# Fitting a helical minibinder to a DUF551 protein

A phenylalanine juts from one helix of the target, a DUF551 domain-containing protein from Enterobacteriaceae. Two helices of a 91-residue minibinder meet around its ring and run along the neighboring surface.

Target sequence: MEFTKEQLIERINEALPCFRHCITPDNELQTLKKTIAIYEIALAALNAPLVNEWIACADKMPEDDTVVLVCQEDGITFCAEVSGGEFYPDEFPNVPARGREITHWMPMPETPRNGKENAQ

Starting binder: SKEEVRQIIKALKLINFALLQLLRDVVKYDKDEELYDMLMKIAKRNYEFMVEFKEILKEKGYDEEYEELSKLIEYFERKIKEIEELYDRLQ

Here is the predicted structure of the unmutated complex.
Amino acid sequence: MEFTKEQLIERINEALPCFRHCITPDNELQTLKKTIAIYEIALAALNAPLVNEWIACADKMPEDDTVVLVCQEDGITFCAEVSGGEFYPDEFPNVPARGREITHWMPMPETPRNGKENAQ
Amino acid sequence: SKEEVRQIIKALKLINFALLQLLRDVVKYDKDEELYDMLMKIAKRNYEFMVEFKEILKEKGYDEEYEELSKLIEYFERKIKEIEELYDRLQ
Repeated sequence: MEFTKEQLIERINEALPCFRHCITPDNELQTLKKTIAIYEIALAALNAPLVNEWIACADKMPEDDTVVLVCQEDGITFCAEVSGGEFYPDEFPNVPARGREITHWMPMPETPRNGKENAQ
Repeated sequence: SKEEVRQIIKALKLINFALLQLLRDVVKYDKDEELYDMLMKIAKRNYEFMVEFKEILKEKGYDEEYEELSKLIEYFERKIKEIEELYDRLQ
């Protein structure tokens, strides 16, 4: 899985110039223009961050000194600060400690006003 | 991750749909042999990527996504064969 997405991105970037070279004043195939647009949509989707999706800790850990949403293996979610590659749930000291591991995380949503809340 | 795998599958569905549509139109309306050959090369590369990706999903234990991709590959292969047959008949 390590570079499978990057390989697909590369193949899309190889195909797009080929499609674009086929567009001439005499070529009226609207499906060629549609194909270019759809390939560009797929490329953009592959390069976009995963919105509202959990990130597996096994794949990527959040940066130190950030506050993130975390999810335990039983589905319980809470806020935690990341420090030294570990999660610290300072806001909920009574979070269940039944030996459940934090398996996924997600960046905190941010708005201009909510940026101050993420600092807490 | 499972989310990345699903992202890749969604992108594959998009580009396969677009490529098949374009191939059908080229065969029916344009009959441009050079364009057809180029599109079939791209289709082969897409097929090869999907087969390789399927083996990665099997190895990593993504069973639901493996089944979904397997169906996508079968559909794509069937449609490519239908297009090749139509092209051969119309020459």

The structures here are predicted, and every effect on binding is a computed judgment of the interface, with nothing measured. Each step edits the incumbent, the best design so far. Edited residues always belong to the binder, and the partners they touch belong to the target.

## 1. What happens with glycine and proline in the helices?

The edits are Ala18 to Gly, Ile42 to Arg, Arg45 to Phe and Phe49 to Pro. Ala18 sits against target Thr35, Ile42 against Phe19 and Phe49 against Leu8, while Arg45 pairs with Glu14.

Predicted affinity decreases sharply, and no reliable pose emerges. Glycine and proline may destabilize the helices, and Arg42 brings charge to a nonpolar patch.

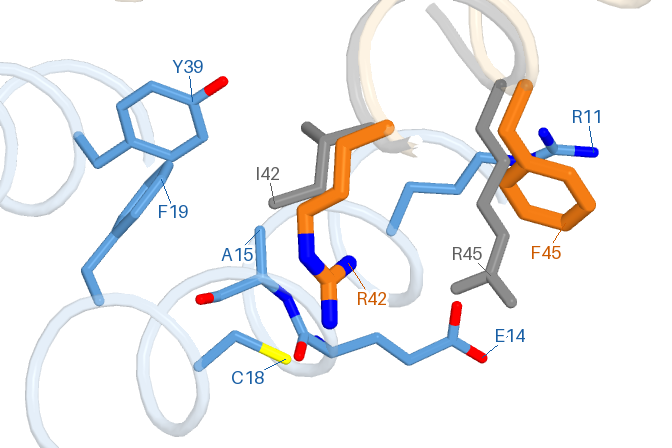
Ile42 to Arg and Arg45 to Phe overlaid on the earlier pose, with old side chains gray, new ones orange, and target residues including Arg11, Glu14 and Phe19 blue. In every panel, a dashed line is a polar contact in that particular model; the discussion ignores those that don't recur across predictions.

## 2. How does reworking the first turns affect binding?

This step changes Glu3 to Gln, Glu4 to Met, Val5 to Ala and Gln7 to Arg. Glu3 touches target Glu53, Glu4 forms a salt bridge with Lys5, Val5 meets Met1, and Gln7 hydrogen-bonds to Lys5 and the Ala45 backbone.

The variant is expected to be a stronger binder and becomes the incumbent. Met4 lies against target Met1, Lys5 and Leu50, while Arg7 bonds to the backbone of Ala48 and Pro49. Arginine suits exposed loop carbonyls, though no edit can be credited alone.

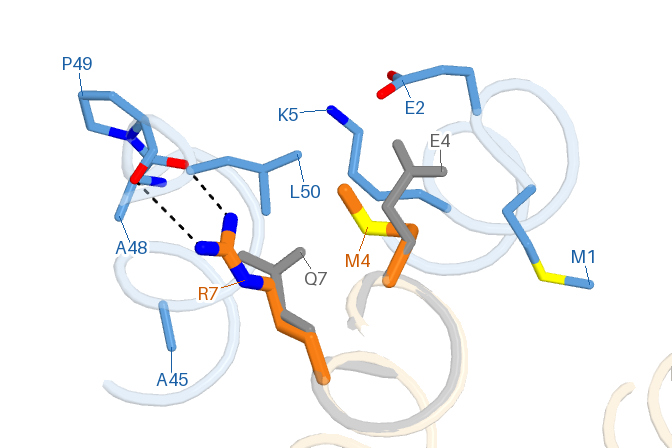
Gln7 to Arg and Glu4 to Met near target Lys5, Ala48, Pro49 and Leu50.

## 3. What does histidine do beside the loop?

Arg7 to His comes with Asp25 to Asn, Arg45 to Ser and Phe49 to Leu. The old residues contact the target's loop, Thr31, Arg11 and Leu8, respectively.

The set is predicted to be very damaging, leaving the binder's placement uncertain. Shorter side chains may fail to reach their partners.

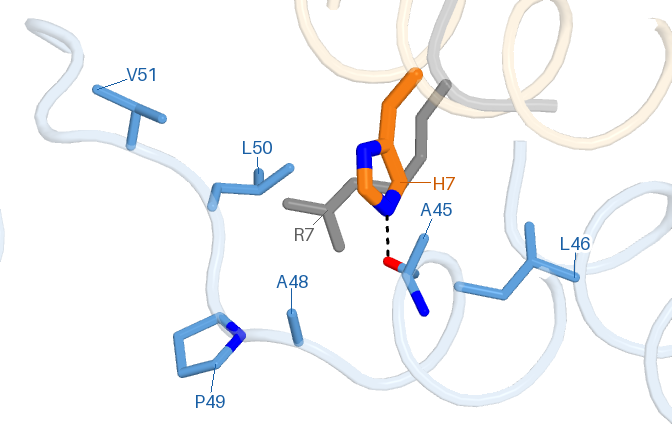
Arg7 to His beside target Leu46, Ala48 and Pro49.

## 4. What if the arginine moves to position 5?

The edits are Ala5 to Arg, Arg7 to Asn, Leu14 to Ala and Leu19 to Met. Ala5 grazes target Met1, Arg7 holds the loop, Leu14 covers Ile38 and Ala42, and Leu19 brushes Phe19.

The modelled interaction gets much weaker. Arg5 and Met19 settle against Met1 and Phe19, but Asn7 loses the loop bonds and Ala14 hardly reaches Ile38. Those losses probably outweigh the gains.

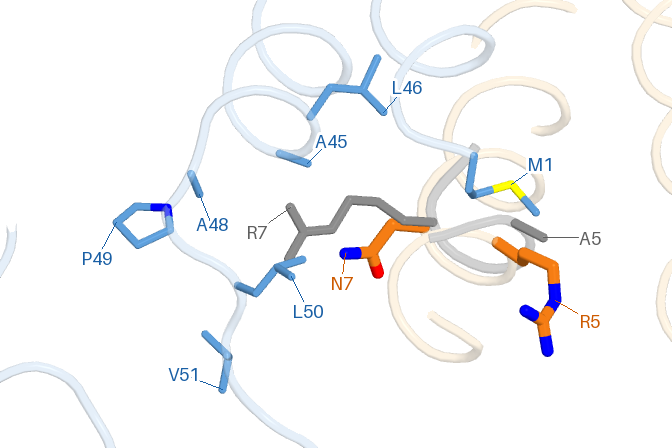
Arg7 to Asn and Ala5 to Arg near target Met1, Leu46 and Pro49.

## 5. Glutamate or methionine at position 4?

Met4 to Glu joins Gln3 to Ala and Asp30 to Ser. Met4 and Gln3 both touch target Leu50, while Asp30 skims Asn27 and Leu29.

Predicted affinity decreases. Glu4 regains its salt bridge to Lys5, but Ala3 loses Leu50, and binder Arg7 now sits near the like-charged Lys5. Either could offset the restored pair.

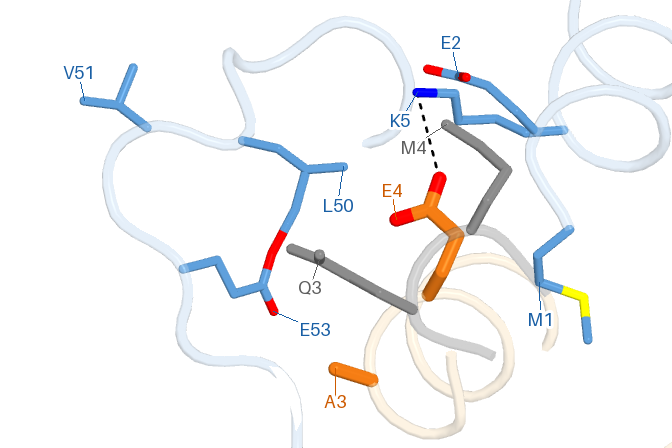
Met4 to Glu and Gln3 to Ala near target Lys5, Leu50 and Glu53.

## 6. What does a hydroxyl do at position 18?

Ala18 to Ser accompanies Ser1 to Thr, Leu35 to Met and Ile56 to Val. Ala18 nestles against target Thr35 and Ile38, Leu35 meets Cys22, and the other two graze Met1.

Together they are predicted to be very harmful. Ser18 adds a hydrogen bond to Thr35 and Met35 reaches Leu32, while binder Leu14 and Ile15 lose Ala42 and Ile12. These contacts do not readily explain so large a drop.

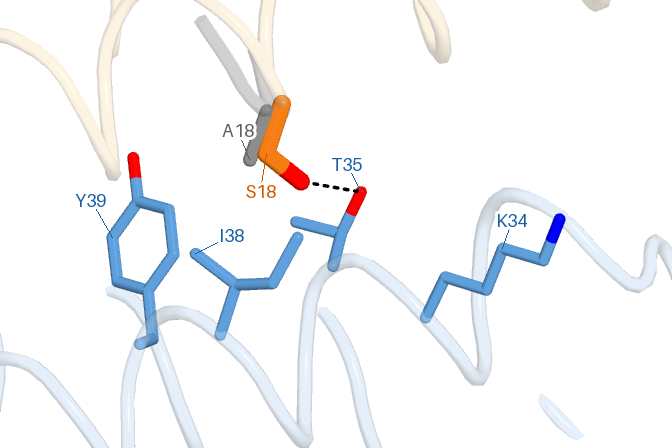
Ala18 to Ser beside target Thr35 and Ile38.

## 7. How does methionine compare with arginine at the loop?

This step changes Arg7 to Met, Ile42 to Tyr and Phe53 to Leu. Arg7 bonds to the loop, Ile42 touches target Ala15 and Phe19, and Phe53 covers Met1 and Thr4.

A much weaker binder is expected. Met7 keeps nonpolar contact, Tyr42 retains both partners, and Leu53 nearly loses touch. The missing loop bonds and reduced packing are plausible causes.

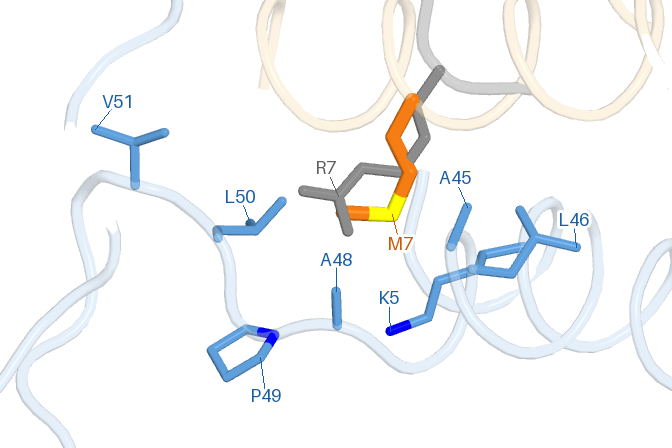
Arg7 to Met near target Ala45, Leu46 and Leu50.

## 8. What comes of reshuffling branched side chains?

The edits are Ala11 to Ile, Ile15 to Val and Arg45 to Ile. Ala11 touches target Leu46, Ile15 meets Ile12 and Tyr39, and Arg45's backbone bonds to Arg11.

Predicted affinity decreases steeply, with no dependable pose. Adding bulk at 11 while trimming 15 might upset the fit, but losing Arg45 could also matter.

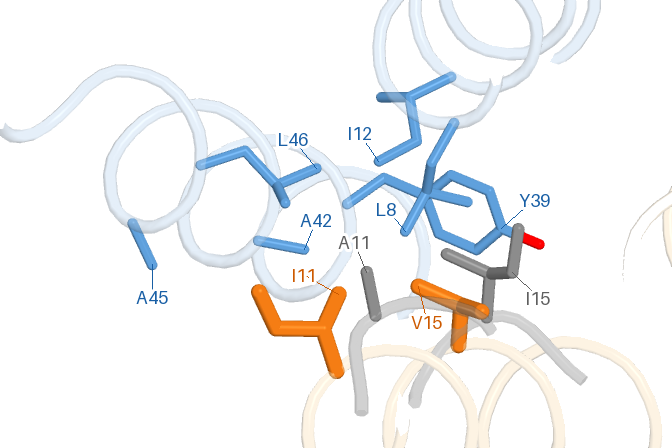
Ala11 to Ile and Ile15 to Val near target Ile12, Tyr39 and Leu46.

## 9. How do rings fare at positions 15 and 35?

Ile15 to Tyr and Leu35 to Phe arrive with Glu52 to Ala and Tyr62 to Phe. Ile15 contacts target Ile12 and Tyr39, Leu35 meets Cys22 and Tyr62 meets Met1; Glu52 has no regular partner.

The modelled interaction gets far weaker and its geometry is unresolved. Tyrosine may be too large for position 15.

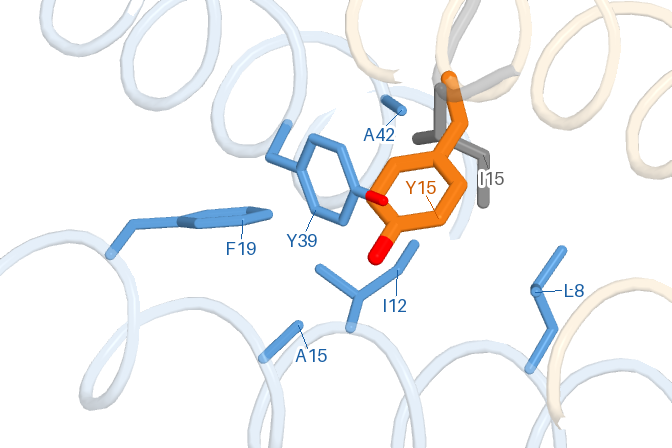
Ile15 to Tyr overlaid on the earlier pose, near target Ile12 and Tyr39.

## 10. What if charged contacts turn nonpolar?

This step changes Arg7 to Phe, Leu19 to Met and Asp25 to Leu. Arg7 and Asp25 hydrogen-bond to the target's loop and Thr31, and Leu19 skims Phe19 and Tyr39.

The trio is predicted to be highly damaging. No trustworthy pose remains, perhaps because neither Phe7 nor Leu25 can supply those side-chain bonds.

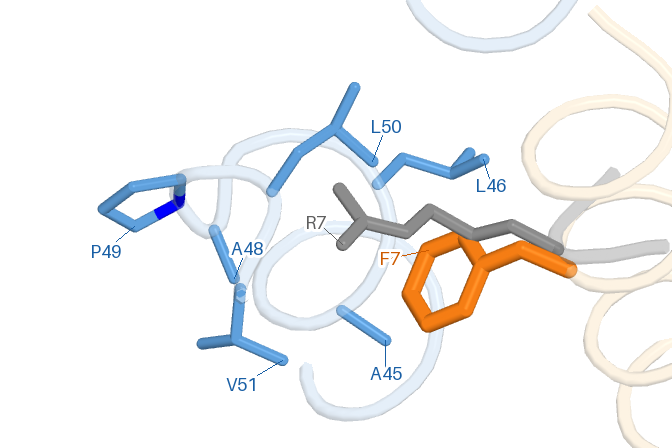
Arg7 to Phe overlaid on the earlier pose, near target Ala48 and Pro49.

## 11. What does extra bulk do across the interface?

The edits are Ala18 to Val, Leu22 to Phe, Leu39 to Trp and Phe49 to Tyr. Ala18 faces target Thr35, both leucines touch Phe19, and Phe49 spans Thr4, Gln7, Leu8 and Arg11.

This is expected to be a far weaker binder, and it cannot be placed reliably. Enlarging all four probably crowds the interface.

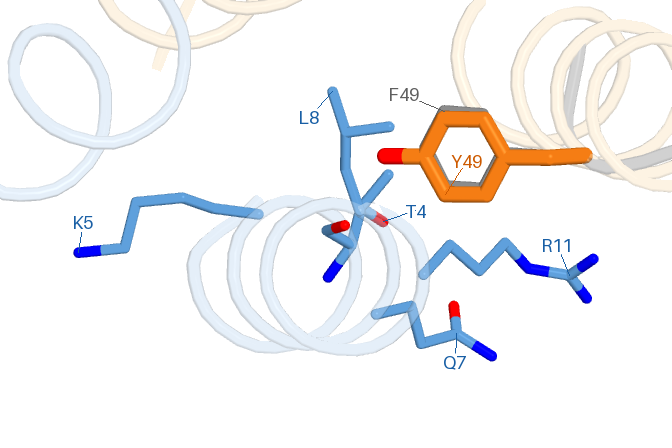
Phe49 to Tyr overlaid on the earlier pose, near target Thr4, Leu8 and Arg11.

## 12. How does a charge sit at position 22?

Leu22 to Glu joins Ser1 to Ala and Arg7 to Tyr. Leu22 lies among target Phe19, Thr31, Leu32 and Thr35, Ser1 grazes Met1, and Arg7 holds the loop.

Predicted affinity decreases greatly, without a clear pose. Burying a carboxylate is likely costly, as is giving up the arginine.

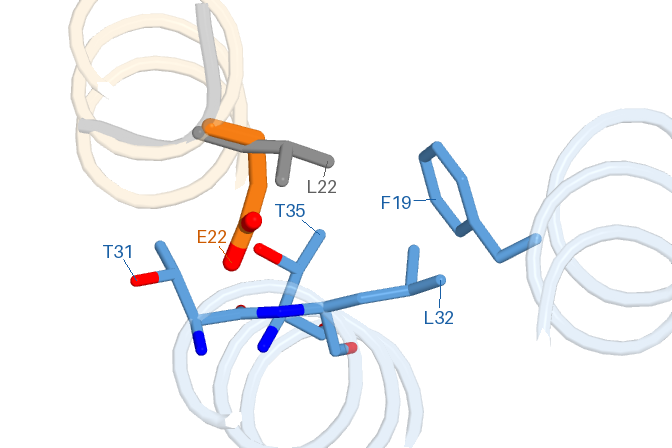
Leu22 to Glu overlaid on the earlier pose, near target Phe19 and Leu32.

## 13. What about several aromatics at once?

This step changes Arg7 to Tyr, Ile15 to Phe, Ala18 to Val and Arg45 to Trp. The originals contact the target's loop, Tyr39, Thr35 and Arg11, respectively.

The combination is predicted to be severely harmful. New contacts cannot be assigned, but crowding at 15 and 18 would fit steps 9 and 11.

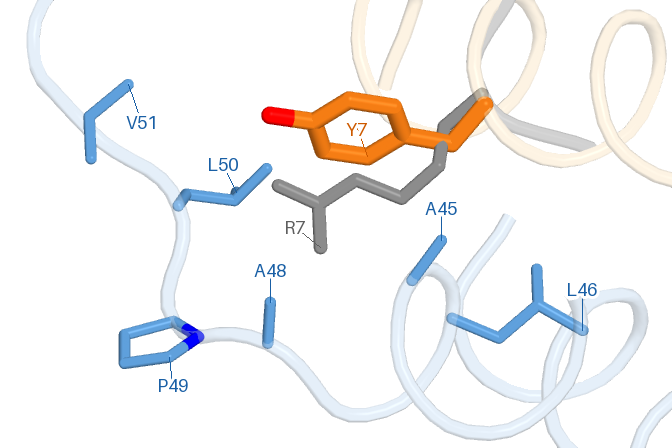
Arg7 to Tyr overlaid on the earlier pose, near target Leu46 and Pro49.

## 14. What follows from trimming the first helix's side chains?

Ile8 to Gly and Leu22 to Ser come with Leu19 to Met and Phe49 to Tyr. Ile8 and Phe49 both touch target Thr4, while Leu22 leans on Phe19 and Leu19 brushes it.

The modelled interaction gets much weaker, with no settled arrangement. Stripping nonpolar surface from 8 and 22 is a likely contributor.

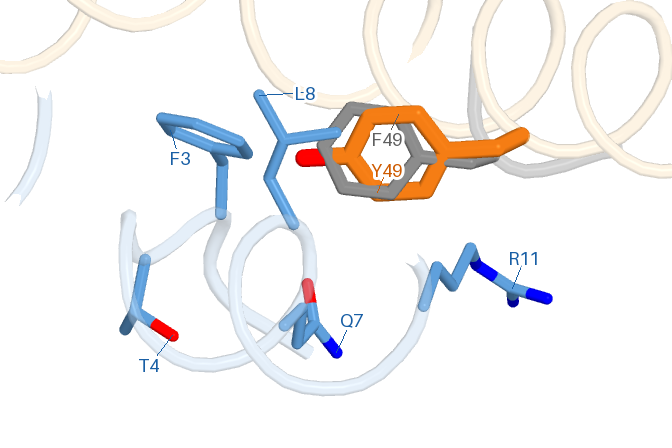
Phe49 to Tyr near target Thr4, Gln7, Leu8 and Arg11.

## 15. What happens with tyrosine at position 18?

The edits are Arg7 to Leu, Ala18 to Tyr, Glu52 to Gln and Lys60 to Arg. Arg7 holds the loop, Ala18 abuts target Thr35, Lys60 touches Met1, and Glu52 lacks a steady partner.

Predicted affinity decreases drastically and the pose is uncertain. The binder's backbone comes within bonding distance of Thr35 at position 18, probably leaving little room for a ring.

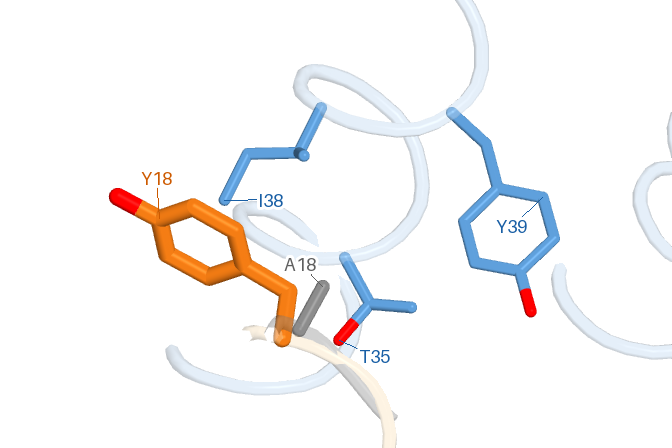
Ala18 to Tyr overlaid on the earlier pose, near target Thr35, Ile38 and Tyr39.

## 16. How does the target's N-terminus take greasier neighbors?

This step changes Ala5 to Leu, Arg7 to Tyr, Ile42 to Met and Lys60 to Trp. Ala5 and Lys60 border target Met1, Arg7 bonds to the loop, and Ile42 meets Ala15 and Phe19.

A much weaker binder is expected, with no convincing pose. Losing Arg7 is again a suspect, although it never changes alone.

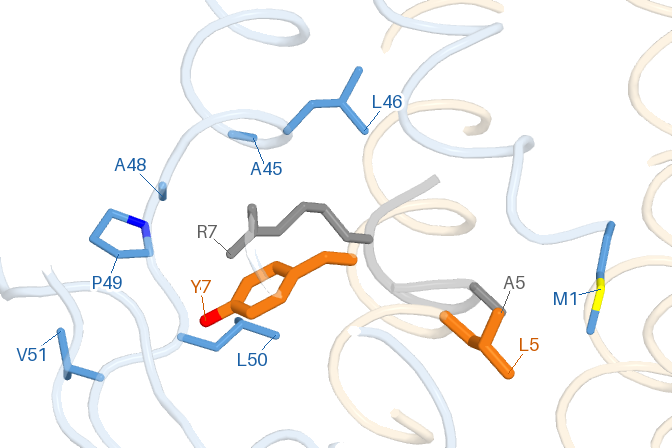
Arg7 to Tyr and Ala5 to Leu near target Met1, Leu46 and Pro49.

## 17. What do three modest substitutions do?

The edits are Ala11 to Val, Gln21 to Glu and Leu35 to Met. Ala11 touches target Leu46, Gln21 grazes Thr31, and Leu35 meets Cys22.

They are predicted to be advantageous, and all three enter the incumbent. Val11 spans Leu8, Ala42 and Leu46, Glu21 forms a salt bridge with Lys34, and Met35 adds Leu32, although binder Leu14 and Ile15 lose some packing. Met35 also appears in step 6, so the filled hollow and new charge pair seem likelier explanations.

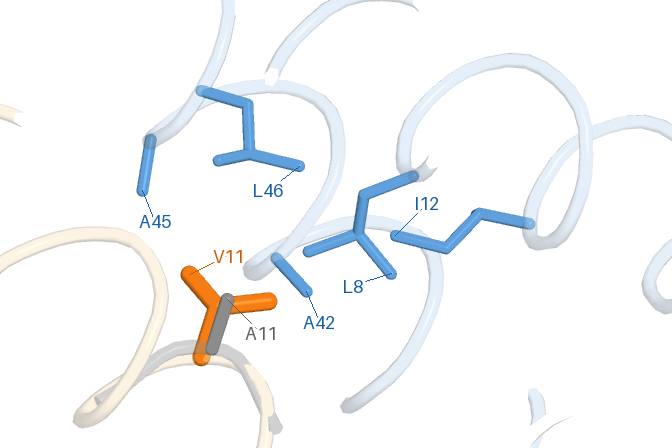
Ala11 to Val among target Leu8, Ala42 and Leu46.

## What does this target want?

The best design carries the edits of steps 2 and 17 and is predicted to bind far more strongly than the start.

Final binder: SKQMARRIIKVLKLINFALLELLRDVVKYDKDEEMYDMLMKIAKRNYEFMVEFKEILKEKGYDEEYEELSKLIEYFERKIKEIEELYDRLQ

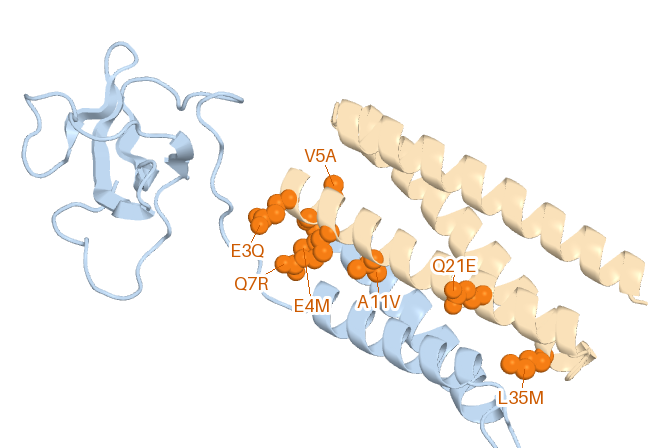
The final complex, with the target pale blue, the binder pale orange, and side chains that differ from the start as orange spheres.

The predictions favor a closely fitted nonpolar core. On the binder's first helix, that means Ile8, a compact Val11, an aliphatic Ile15 and a tiny Ala18. Binder Leu22, Leu39 and Ile42 surround target Phe19, while binder Phe49 and Phe53 cover the target's N-terminal stretch, with Met4 nearby.

Around that core they favor polar anchors: binder Gln3 and Arg7 bonding to backbone in and near the target's loop, Glu21 pairing with target Lys34, and Asp25 bonding to target Thr31.

Because the edits come in groups, rules for single positions remain inferences. Still, the predictions disfavor designs that replace Arg7 or Ala18, put rings at 15, make position 22 polar, swap out Phe49, or place glycine or proline in the contact helices.